The target is hydroxymyristoyl-ACP dehydratase from Thiodictyon.

Target sequence: MSGAGGFVIPGRHPALAGHFPNLPVVPGSLILEQVLAAWDGPFYALAFAKFHAPLSPNEPVQVRFEPPAGGAARADGLVAFRCLRANELICSGLIRVAPAQ

Starting antibody Fv, with heavy (HC) and light (LC) variable domains each numbered sequentially: VH: EVQLQESGPSLVKPSQTLSLTCSVTGDSVARYTWSWIRKFPGNKLEYMGYISPTGTADYHPSLKSRISITRDTSKNQHYLQLSSVTTEDTATYYCANRGSRYWGEGTLVTVSA VL: DIVLTQSPATLSVTPGDSVSLSCRASQSIGNLLHWYQQKSHESPRLLIKYATTRMSGIPSRFSGSGSGTDFTLSINSVETEDFGMYFCQQRLVLPRTFGGGTKLEIK

A model of the two together, with the target as the first chain:
């Protein structure tokens, strides 16, 4: 895995308000917004995402892209992403960064 | 290649809303995350917030009550609105993409009675 | 917010000197730090991404090092076009805060 990025969702994030005050879980849509914010290149579509484990607020997450942004485009226009809490995979998927063939 | 150009008024009165436009050429505004950054007198930079490719925005917590970042894909533009300005909002305002490869030229906005 | 502390605030040098600029983060940010140059009346220019990766077109006299909380931008043999402001920016958490800057000026 190459390419670097990351995020931390603070406990006070507006998307977390009001639903599970004692056991907050970061919504998958918020995780995906952070993945997109970590991608340095153009974005065309989310091909798919898979959520392997729940994420709590204030947990640092590494985002890795294969291939990294700014490198040579893959022939299929897709980039894999993985979100890791320490060494645990919490989210993975593919984004489309070039027009579909 | 992507190019960015800020536009808007150079003088805004206190308590008014500052409104700036970033015009994008070379690619669709919808393909990138766009940020607004400002530089105060004294060479201090502040990250203000962003808008993502899905149209979702998020902001510096200190600005959240008075900032809005939006976009119009048909005009290929994105926008900054900052309400209830004071003289402390006097700065040069830049739009940039998330990767910081593309920057606008910046526009000086003075907030003065 | 993550605070980035840049030192020194001002660095006065003669062309040909080699210098190091420091950026320290209030918590570990891994390698998620960018370095920018801003000359008078210009937009910021990204020099180094992810602590160590020099952007295309940036002269080899610029290099970045460090990880975690302590980062360094090095300029080997400063040239006259290098004078200006230098900023670091963390990219771990939103908002992506900047350091206070180091002014590199002619002695």
């Amino acid at each position: 895995m190459s390419g670097a990025g990351g995020f931390v969702i603070p406990g006070r994030h507006p998307a977390l308000a009001g639903h599970f005050p004692n056991l907050p879980v970061v919504p998958g849509s918020l995780i995906l917004e952070q993945v997109l914010a970590a991608w340095d290149g153009p974005f065309y579509a989310l091909a798919f995402a898979k959520f392997h484990a729940p994420l709590s607020p204030n947990e640092p997450v590494q985002v890795r892209f294969e291939p990294p942004a700014g490198g040579a485009a893959r022939a299929d226009g897709l980039v894999a992403f993985r979100c890791l809490r320490a060494n645990e995979l919490i989210c993975s998927g593919l984004i489309r960064v070039a027009p579909a063939q | 290649e992507v190019q960015l150009q800020e536009s808007g008024p150079s003088l805004v009165k206190p308590s008014q809303t500052l409104s700036l436009t970033c015009s994008v050429t070379g690619d669709s505004v919808a393909r990138y995350t766009w940020s607004w950054i400002r530089k105060f007198p004294g060479n201090k930079l502040e990250y203000m917030g962003y808008i993502s490719p899905t149209g979702t925005a998020d902001y510096h917590p200190s600005l959240k009550s008075r900032i809005s970042i939006t976009r119009d894909t048909s005009k290929n533009q994105h926008y900054l609105q900052l309400s209830s300005v004071t003289t402390e909002d006097t700065a040069t305002y830049y739009c940039a993409n998330r990767g910081s490869r593309y920057w606008g030229e910046g526009t000086l906005v003075t907030v003065s009675a | 917010d993550i605070v980035l502390t840049q030192s020194p605030a001002t660095l006065s040098v003669t062309p040909g000197d080699s210098v190091s600029l420091s950026c320290r983060a209030s918590q570990s940010i891994g390698n998620l730090l960018h370095w920018y140059q801003q000359k008078s009346h210009e937009s910021p220019r990204l020099l180094i991404k992810y602590a160590t990766t020099r952007m295309s077109g940036i002269p080899s006299r610029f290099s970045g090092s460090g990880s975690g909380t302590d980062f360094t931008l090095s300029i080997n043999s400063v040239e006259t076009e290098d004078f200006g402001m230098y900023f670091c920016q963390q990219r771990l958490v939103l908002p992506r805060t900047f350091g206070g800057g180091t002014k590199l000026e002619i002695k």

Nothing here has been tested in the lab: the structures and all effects on binding are computed predictions.

## Mutant 1

What do HC Ser52Thr and LC Asn31Asp do together? The calculation favors the pair, and this mutant becomes the parent sequence.

HC Thr52 keeps the serine's hydrogen bond to target Glu33 and adds packing against Ala37 in the same helix, plausibly through its extra methyl group. LC position 31 stays peripheral, grazing target Gly3 and Arg64 instead of Ala4.

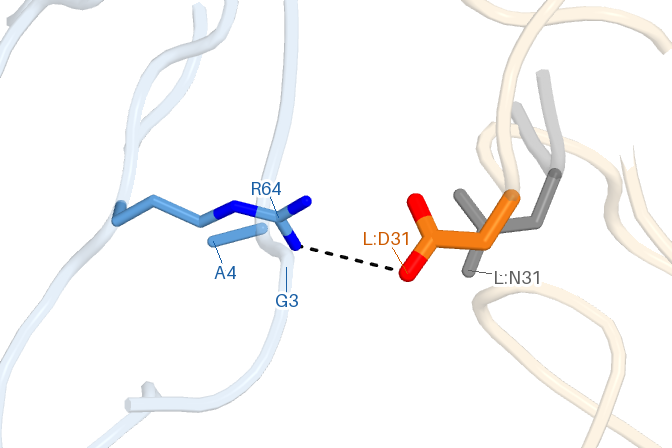
LC Asn31Asp near target Gly3, Ala4 and Arg64, with the old side chain gray, the new one orange and target residues blue. The close-ups each come from a single predicted structure, whose polar contacts are dashed; the description keeps to bonds found in a majority of the models.

## Mutant 2

How does HC Thr52His fare with LC Asp31Trp, Tyr50Arg and Leu92Ser? The set is strongly disfavored.

No reliable pose emerges, so only the old contacts offer clues. HC Thr52 fits against the target helix, LC Tyr50 hydrogen-bonds to target Asp40 and the Ala4 backbone, and LC Leu92 rests on target Val8. Several contacts are put at risk at once.

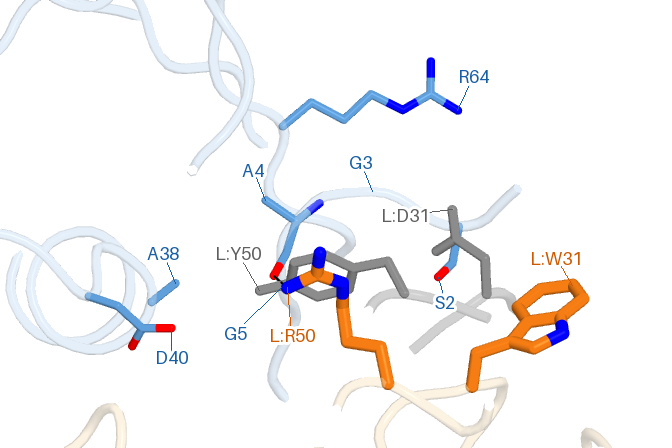
LC Tyr50Arg and Asp31Trp near target Gly3, Ala4, Asp40 and Arg64.

## Mutant 3

What follows from HC Tyr32Glu, Tyr50Glu and Gly99Pro with LC Leu32Lys? They are expected to hurt badly, and the model cannot place the antibody with confidence.

In the parent sequence, HC Tyr32 covers target Gly41 and Pro42, HC Tyr50 meets target Ala37, and LC Leu32 lies on target Gly5 and Gly6. Charged groups probably suit these uncharged surfaces poorly. The proline may also constrain the HC loop beside target Asp40.

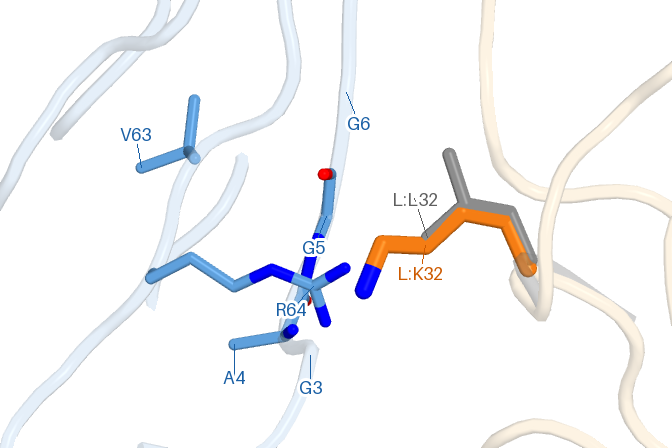
LC Leu32Lys, laid onto the parent's pose, near target Gly5 and Gly6.

## Mutant 4

What is the effect of HC Arg31Leu and Thr33Val with LC Arg91Lys and Leu92Met? They are expected to help, and all four enter the parent sequence.

HC Leu31 keeps the packing on target Pro42 and Tyr44 and the backbone hydrogen bond to Phe43, none of which needs a charge. HC Val33 trades a hydrogen bond to the target Leu36 backbone for packing on Ala37, a contact that HC Arg98 loses. LC Lys91 still only grazes target Gly6, while LC Met92 swaps packing on target Val8 for light contacts with Gly6 through Val8 and Pro60. The more nonpolar HC surface may contribute, but no replacement is tested alone.

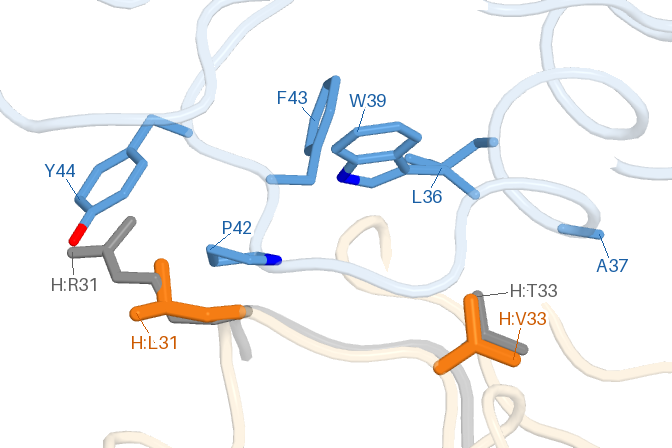
HC Arg31Leu and Thr33Val near target Leu36, Ala37, Pro42 and Tyr44.

## Mutant 5

Where do HC Leu31Phe, Thr52Tyr and Pro53Lys lead when joined by LC Gly30Ser? The calculation heavily disfavors them and finds no dependable pose.

Tyrosine may be too large for the place HC Thr52 occupies against target Ala37. Lysine removes the compact HC Pro53 ring that sits on target Phe43, and may loosen the loop.

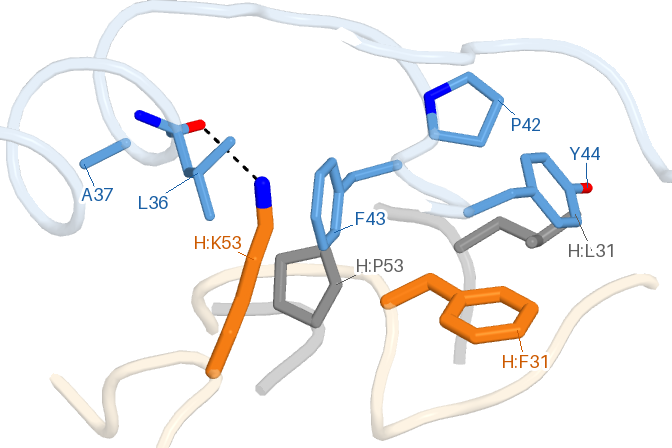
HC Leu31Phe and Pro53Lys near target Pro42, Phe43 and Tyr44.

## Mutant 6

What happens with HC Tyr32Trp, Tyr50Phe and Gly99Tyr plus LC Tyr50Arg? The calculation is about indifferent, and the parent sequence stays.

HC Trp32 still covers target Gly41 and Pro42, HC Phe50 packs on target Glu33 as well as Ala37, and HC Tyr99 leans on target Asp40. LC Arg50, however, gives up the hydrogen bonds to target Ala4 and Asp40, and HC Val33 and Thr52 slip off target Ala37. HC Asp58 gains a hydrogen bond to target His13 but nears the like-charged Glu33. Gains and losses appear to cancel.

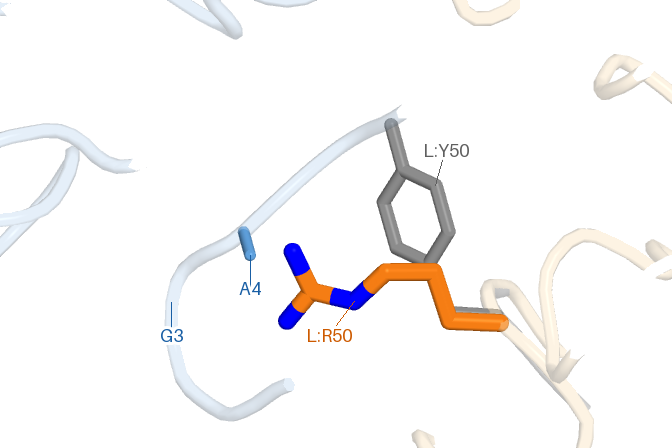
LC Tyr50Arg near target Gly3 and Ala4, with the parent laid onto the new pose.

## Mutant 7

How do HC Tyr32Trp, Pro53Asp and Gly99Ser perform with LC Asp31Ala? A large loss in binding is predicted, with no trustworthy pose.

HC Trp32 is accommodated in mutant 6, which points toward the other replacements. A likely suspect is HC Asp53, which puts a carboxylate where proline meets the nonpolar ring of target Phe43.

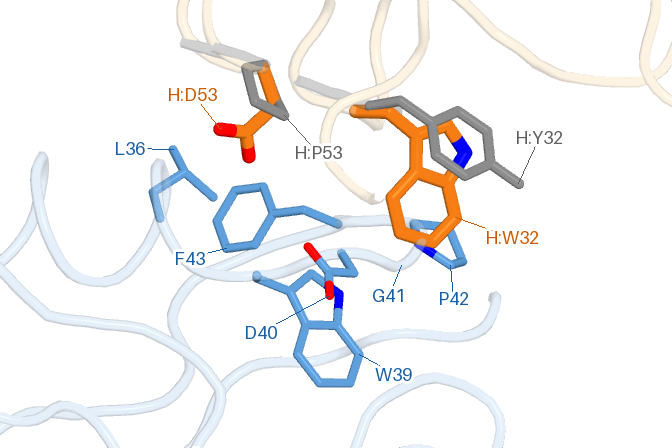
HC Tyr32Trp and Pro53Asp, laid onto the parent's pose, near target Gly41, Pro42 and Phe43.

## Mutant 8

What comes of HC Leu31Arg and Val33Asn with LC Leu32Arg and Tyr50Ile? This mutant is sharply disfavored.

HC Arg31 keeps the leucine's contacts, and HC Asn33 even adds hydrogen bonds to the backbone of target Leu36 and Trp39. The losses lie elsewhere. LC Arg32 only brushes target Gly5, and LC Ile50 touches target Ser2 instead of hydrogen-bonding to Ala4 and Asp40. LC Val93 leaves target Val8, and HC Arg98 loses its salt bridge to target Asp40. A looser hold on the target's N-terminal segment may be part of the cost.

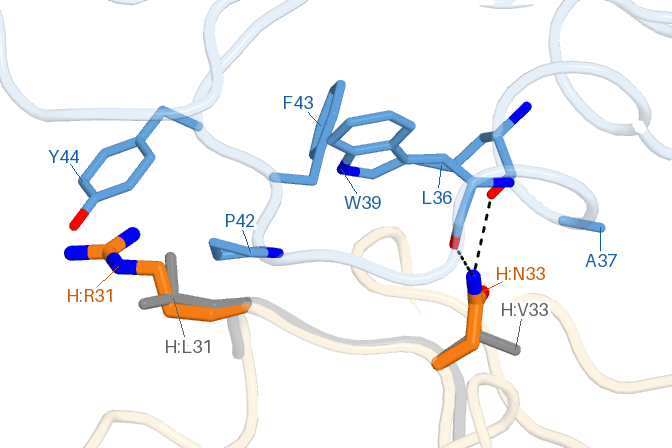
HC Leu31Arg and Val33Asn near target Leu36, Trp39, Pro42 and Tyr44.

## Mutant 9

What about two aromatic replacements, HC Leu31Tyr and LC Met92Phe? They are expected to hurt considerably.

The contacts do not explain why. HC Tyr31 retains those of the leucine, while LC Phe92 packs on target Val8 and Pro60 and forms a backbone hydrogen bond with Phe7. LC Lys91 also gains a salt bridge to target Asp40. More contacts need not mean better predicted binding.

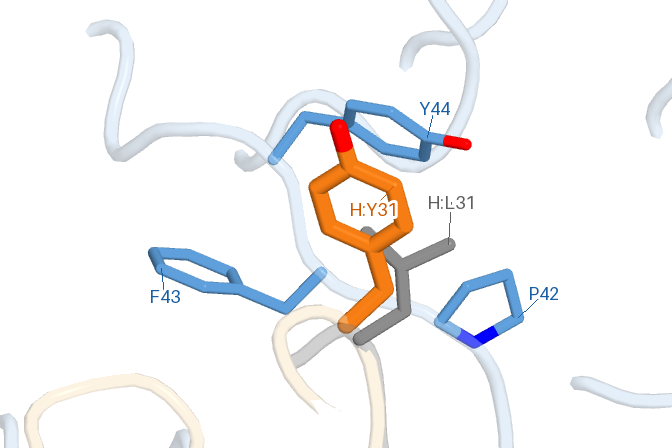
HC Leu31Tyr near target Pro42, Phe43 and Tyr44.

## Mutant 10

How does the model treat HC Val33His and Pro53Ile with LC Gly30Lys and Leu32Ile? It strongly disfavors them and settles on no clear pose.

Histidine may crowd the spot where HC Val33 meets target Ala37. The isoleucines keep nonpolar character opposite target Phe43 and Gly5 but change the shape, which may matter as much.

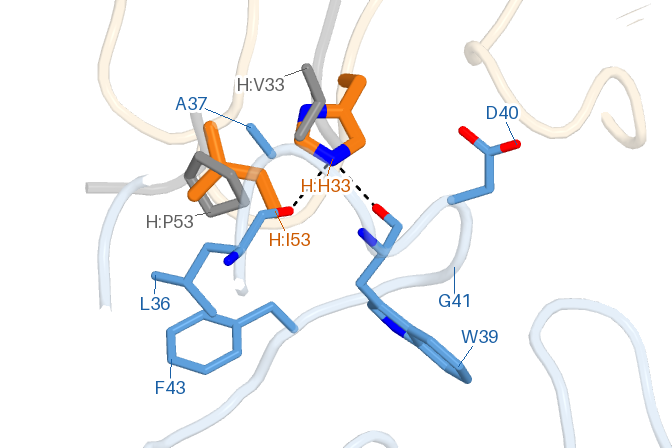
HC Val33His and Pro53Ile near target Leu36, Ala37 and Phe43.

## Mutant 11

What results from HC Ala30Leu, Tyr32Leu, Thr52Pro and Thr56Ala? They are expected to do substantial harm, and the binding geometry is left uncertain.

The mutant removes the HC Tyr32 ring from target Gly41 and Pro42, along with the HC Thr56 hydroxyl that bonds to target Glu33. Proline at HC position 52 cannot donate a hydrogen bond and may distort the loop facing the helix.

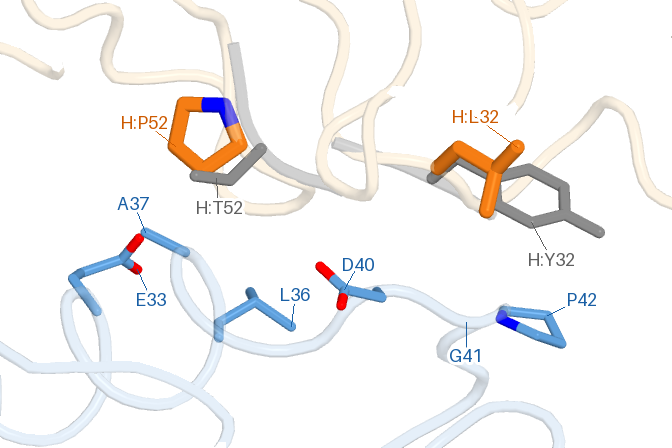
HC Tyr32Leu and Thr52Pro, laid onto the parent's pose, near target Glu33, Ala37, Gly41 and Pro42.

## Mutant 12

What do HC Thr52Asn, Thr56Ser and Ser100Leu bring alongside LC Leu94Asn? The calculation favors this mutant, making it the parent sequence.

HC Thr52 by now only packs on target Ala37. Asparagine keeps that contact and hydrogen-bonds to both the side chain and backbone of target Glu33, perhaps making up for the bond lost with HC Ser56. LC Asn94 just reaches target Gln34, and HC Leu100 makes no steady contact. Elsewhere, LC Lys91 gains a backbone hydrogen bond with target Gly6, while HC Arg98 and LC Tyr50 lose their bonds to target Asp40.

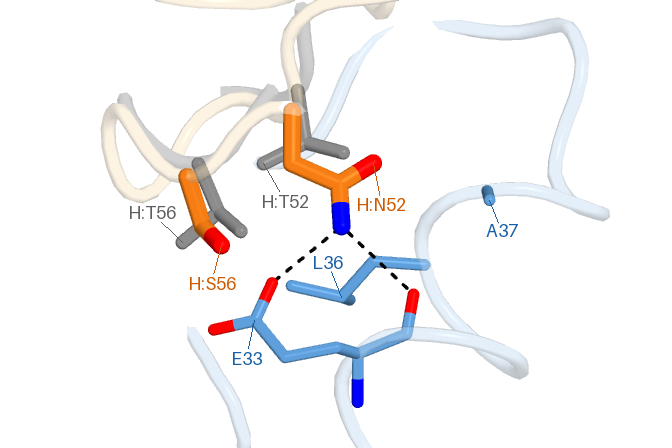
HC Thr52Asn and Thr56Ser near target Glu33, Leu36 and Ala37.

## Mutant 13

How do HC Tyr32Gly, Tyr50Phe and Pro53Ser combine with LC Asp31Lys? The prediction goes heavily against them and offers no convincing pose.

Shrinking HC position 32 and replacing HC Pro53 probably uncovers the target's Gly41 to Phe43 loop. HC Phe50, accommodated in mutant 6, also lacks the hydroxyl that now bonds to target Gln34.

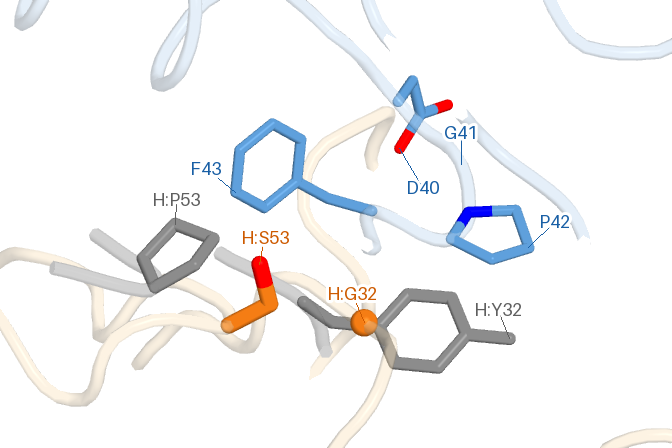
HC Tyr32Gly and Pro53Ser near target Gly41, Pro42 and Phe43.

## Mutant 14

What changes with HC Trp34His and Ala57Thr plus LC Gly30Ser and Val93Thr? Binding is expected to improve, and the parent sequence takes all four.

LC Ser30 hydrogen-bonds to target Gln62, where glycine had no steady contact. LC Thr93, shaped much like valine, stays on target Val8. LC Lys91 gains a hydrogen bond to the target Ala38 backbone as HC Arg98 lets go of target Ala37. Neither HC replacement touches the target steadily, so any contribution from them is probably indirect.

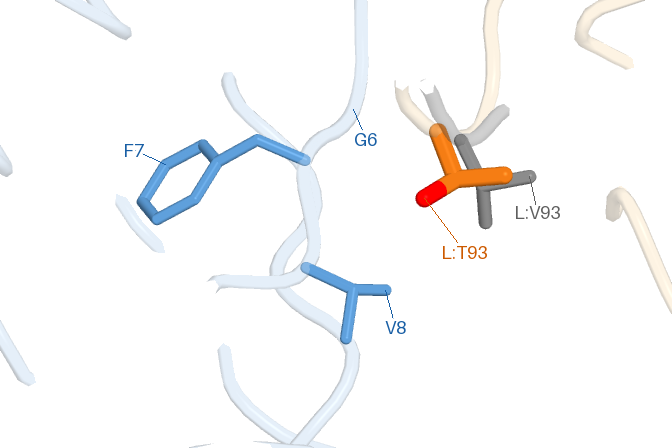
LC Val93Thr near target Gly6, Phe7 and Val8.

## Mutant 15

What is the outcome of HC Ala30Arg, Tyr50Asp and Asn52Glu with LC Tyr50Phe? They are disfavored by a wide margin.

HC Asp50 loses the tyrosine's contacts with target Gln34 and Ala37. HC Glu52 packs on target Leu36 but makes no hydrogen bonds to Glu33, from which HC Thr54 also detaches. The new carboxylates probably repel that glutamate. LC Phe50 loses the hydrogen bond to the target Ala4 backbone, and HC Arg30 only skims target Tyr44.

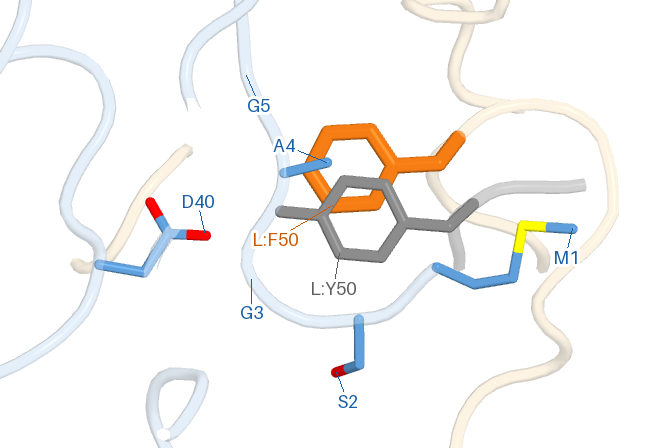
LC Tyr50Phe near target Gly3, Ala4 and Asp40.

## Mutant 16

What do HC Leu31Tyr, Thr54Ser and Asp58Gly do with LC Tyr50Asp? Little change is predicted, and the parent sequence is kept.

HC Tyr31 holds target Phe43 and Tyr44 but not Pro42. HC Ser54 keeps the hydrogen bond to target Glu33 without the packing, and HC Gly58 gives up only a faint contact with target Gln34. LC Asp50 bonds to the target backbone at Gly3 instead of Ala4. The neutral result suggests that HC Tyr31 alone does not explain mutant 9.

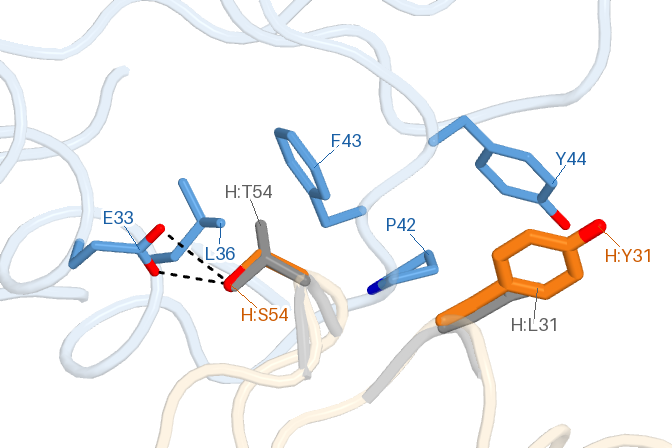
HC Leu31Tyr and Thr54Ser near target Glu33, Pro42, Phe43 and Tyr44.

## What the target wants

The best design is mutant 14, which builds on mutants 1, 4 and 12. The calculation favors it far above the start and models its interface with confidence.

Final sequence: VH: EVQLQESGPSLVKPSQTLSLTCSVTGDSVALYVHSWIRKFPGNKLEYMGYINPTGSTDYHPSLKSRISITRDTSKNQHYLQLSSVTTEDTATYYCANRGLRYWGEGTLVTVSA VL: DIVLTQSPATLSVTPGDSVSLSCRASQSISDLLHWYQQKSHESPRLLIKYATTRMSGIPSRFSGSGSGTDFTLSINSVETEDFGMYFCQQKMTNPRTFGGGTKLEIK

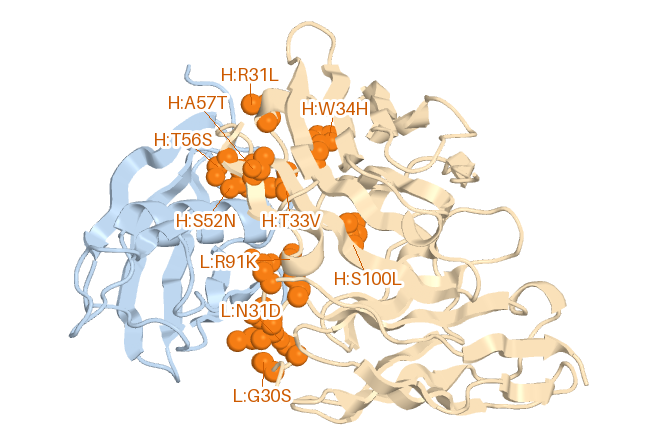
The final complex, with the target pale blue, the antibody pale orange and side chains that differ from the start as orange spheres.

Because replacements come in groups, the preferences at single positions are inferences. At the target helix, the predictions favor compact, neutral hydrogen-bond donors at HC positions 52 and 54 for Glu33, with asparagine and threonine in the best design. They also favor HC Val33 against target Ala37, and an aromatic ring at HC position 50, where tyrosine also reaches target Gln34.

Along the target's Gly41 to Tyr44 stretch, they favor an aromatic ring at HC position 32 and proline at HC position 53. HC position 31 keeps its backbone hydrogen bond with several side chains, and leucine serves well.

At the target's N-terminal segment, the favored design packs with LC Leu32, Tyr50 and Thr93 and makes backbone hydrogen bonds through LC Lys91 and Met92. LC Lys91 also pairs with target Asp40, and LC Ser30 with target Gln62. LC position 50 allows some variation without a net gain.

The predictions argue against new acidic residues facing target Glu33, rings at HC positions 33 and 52, and replacing HC Pro53 or LC Leu32. Every mutant with one of these features is strongly disfavored.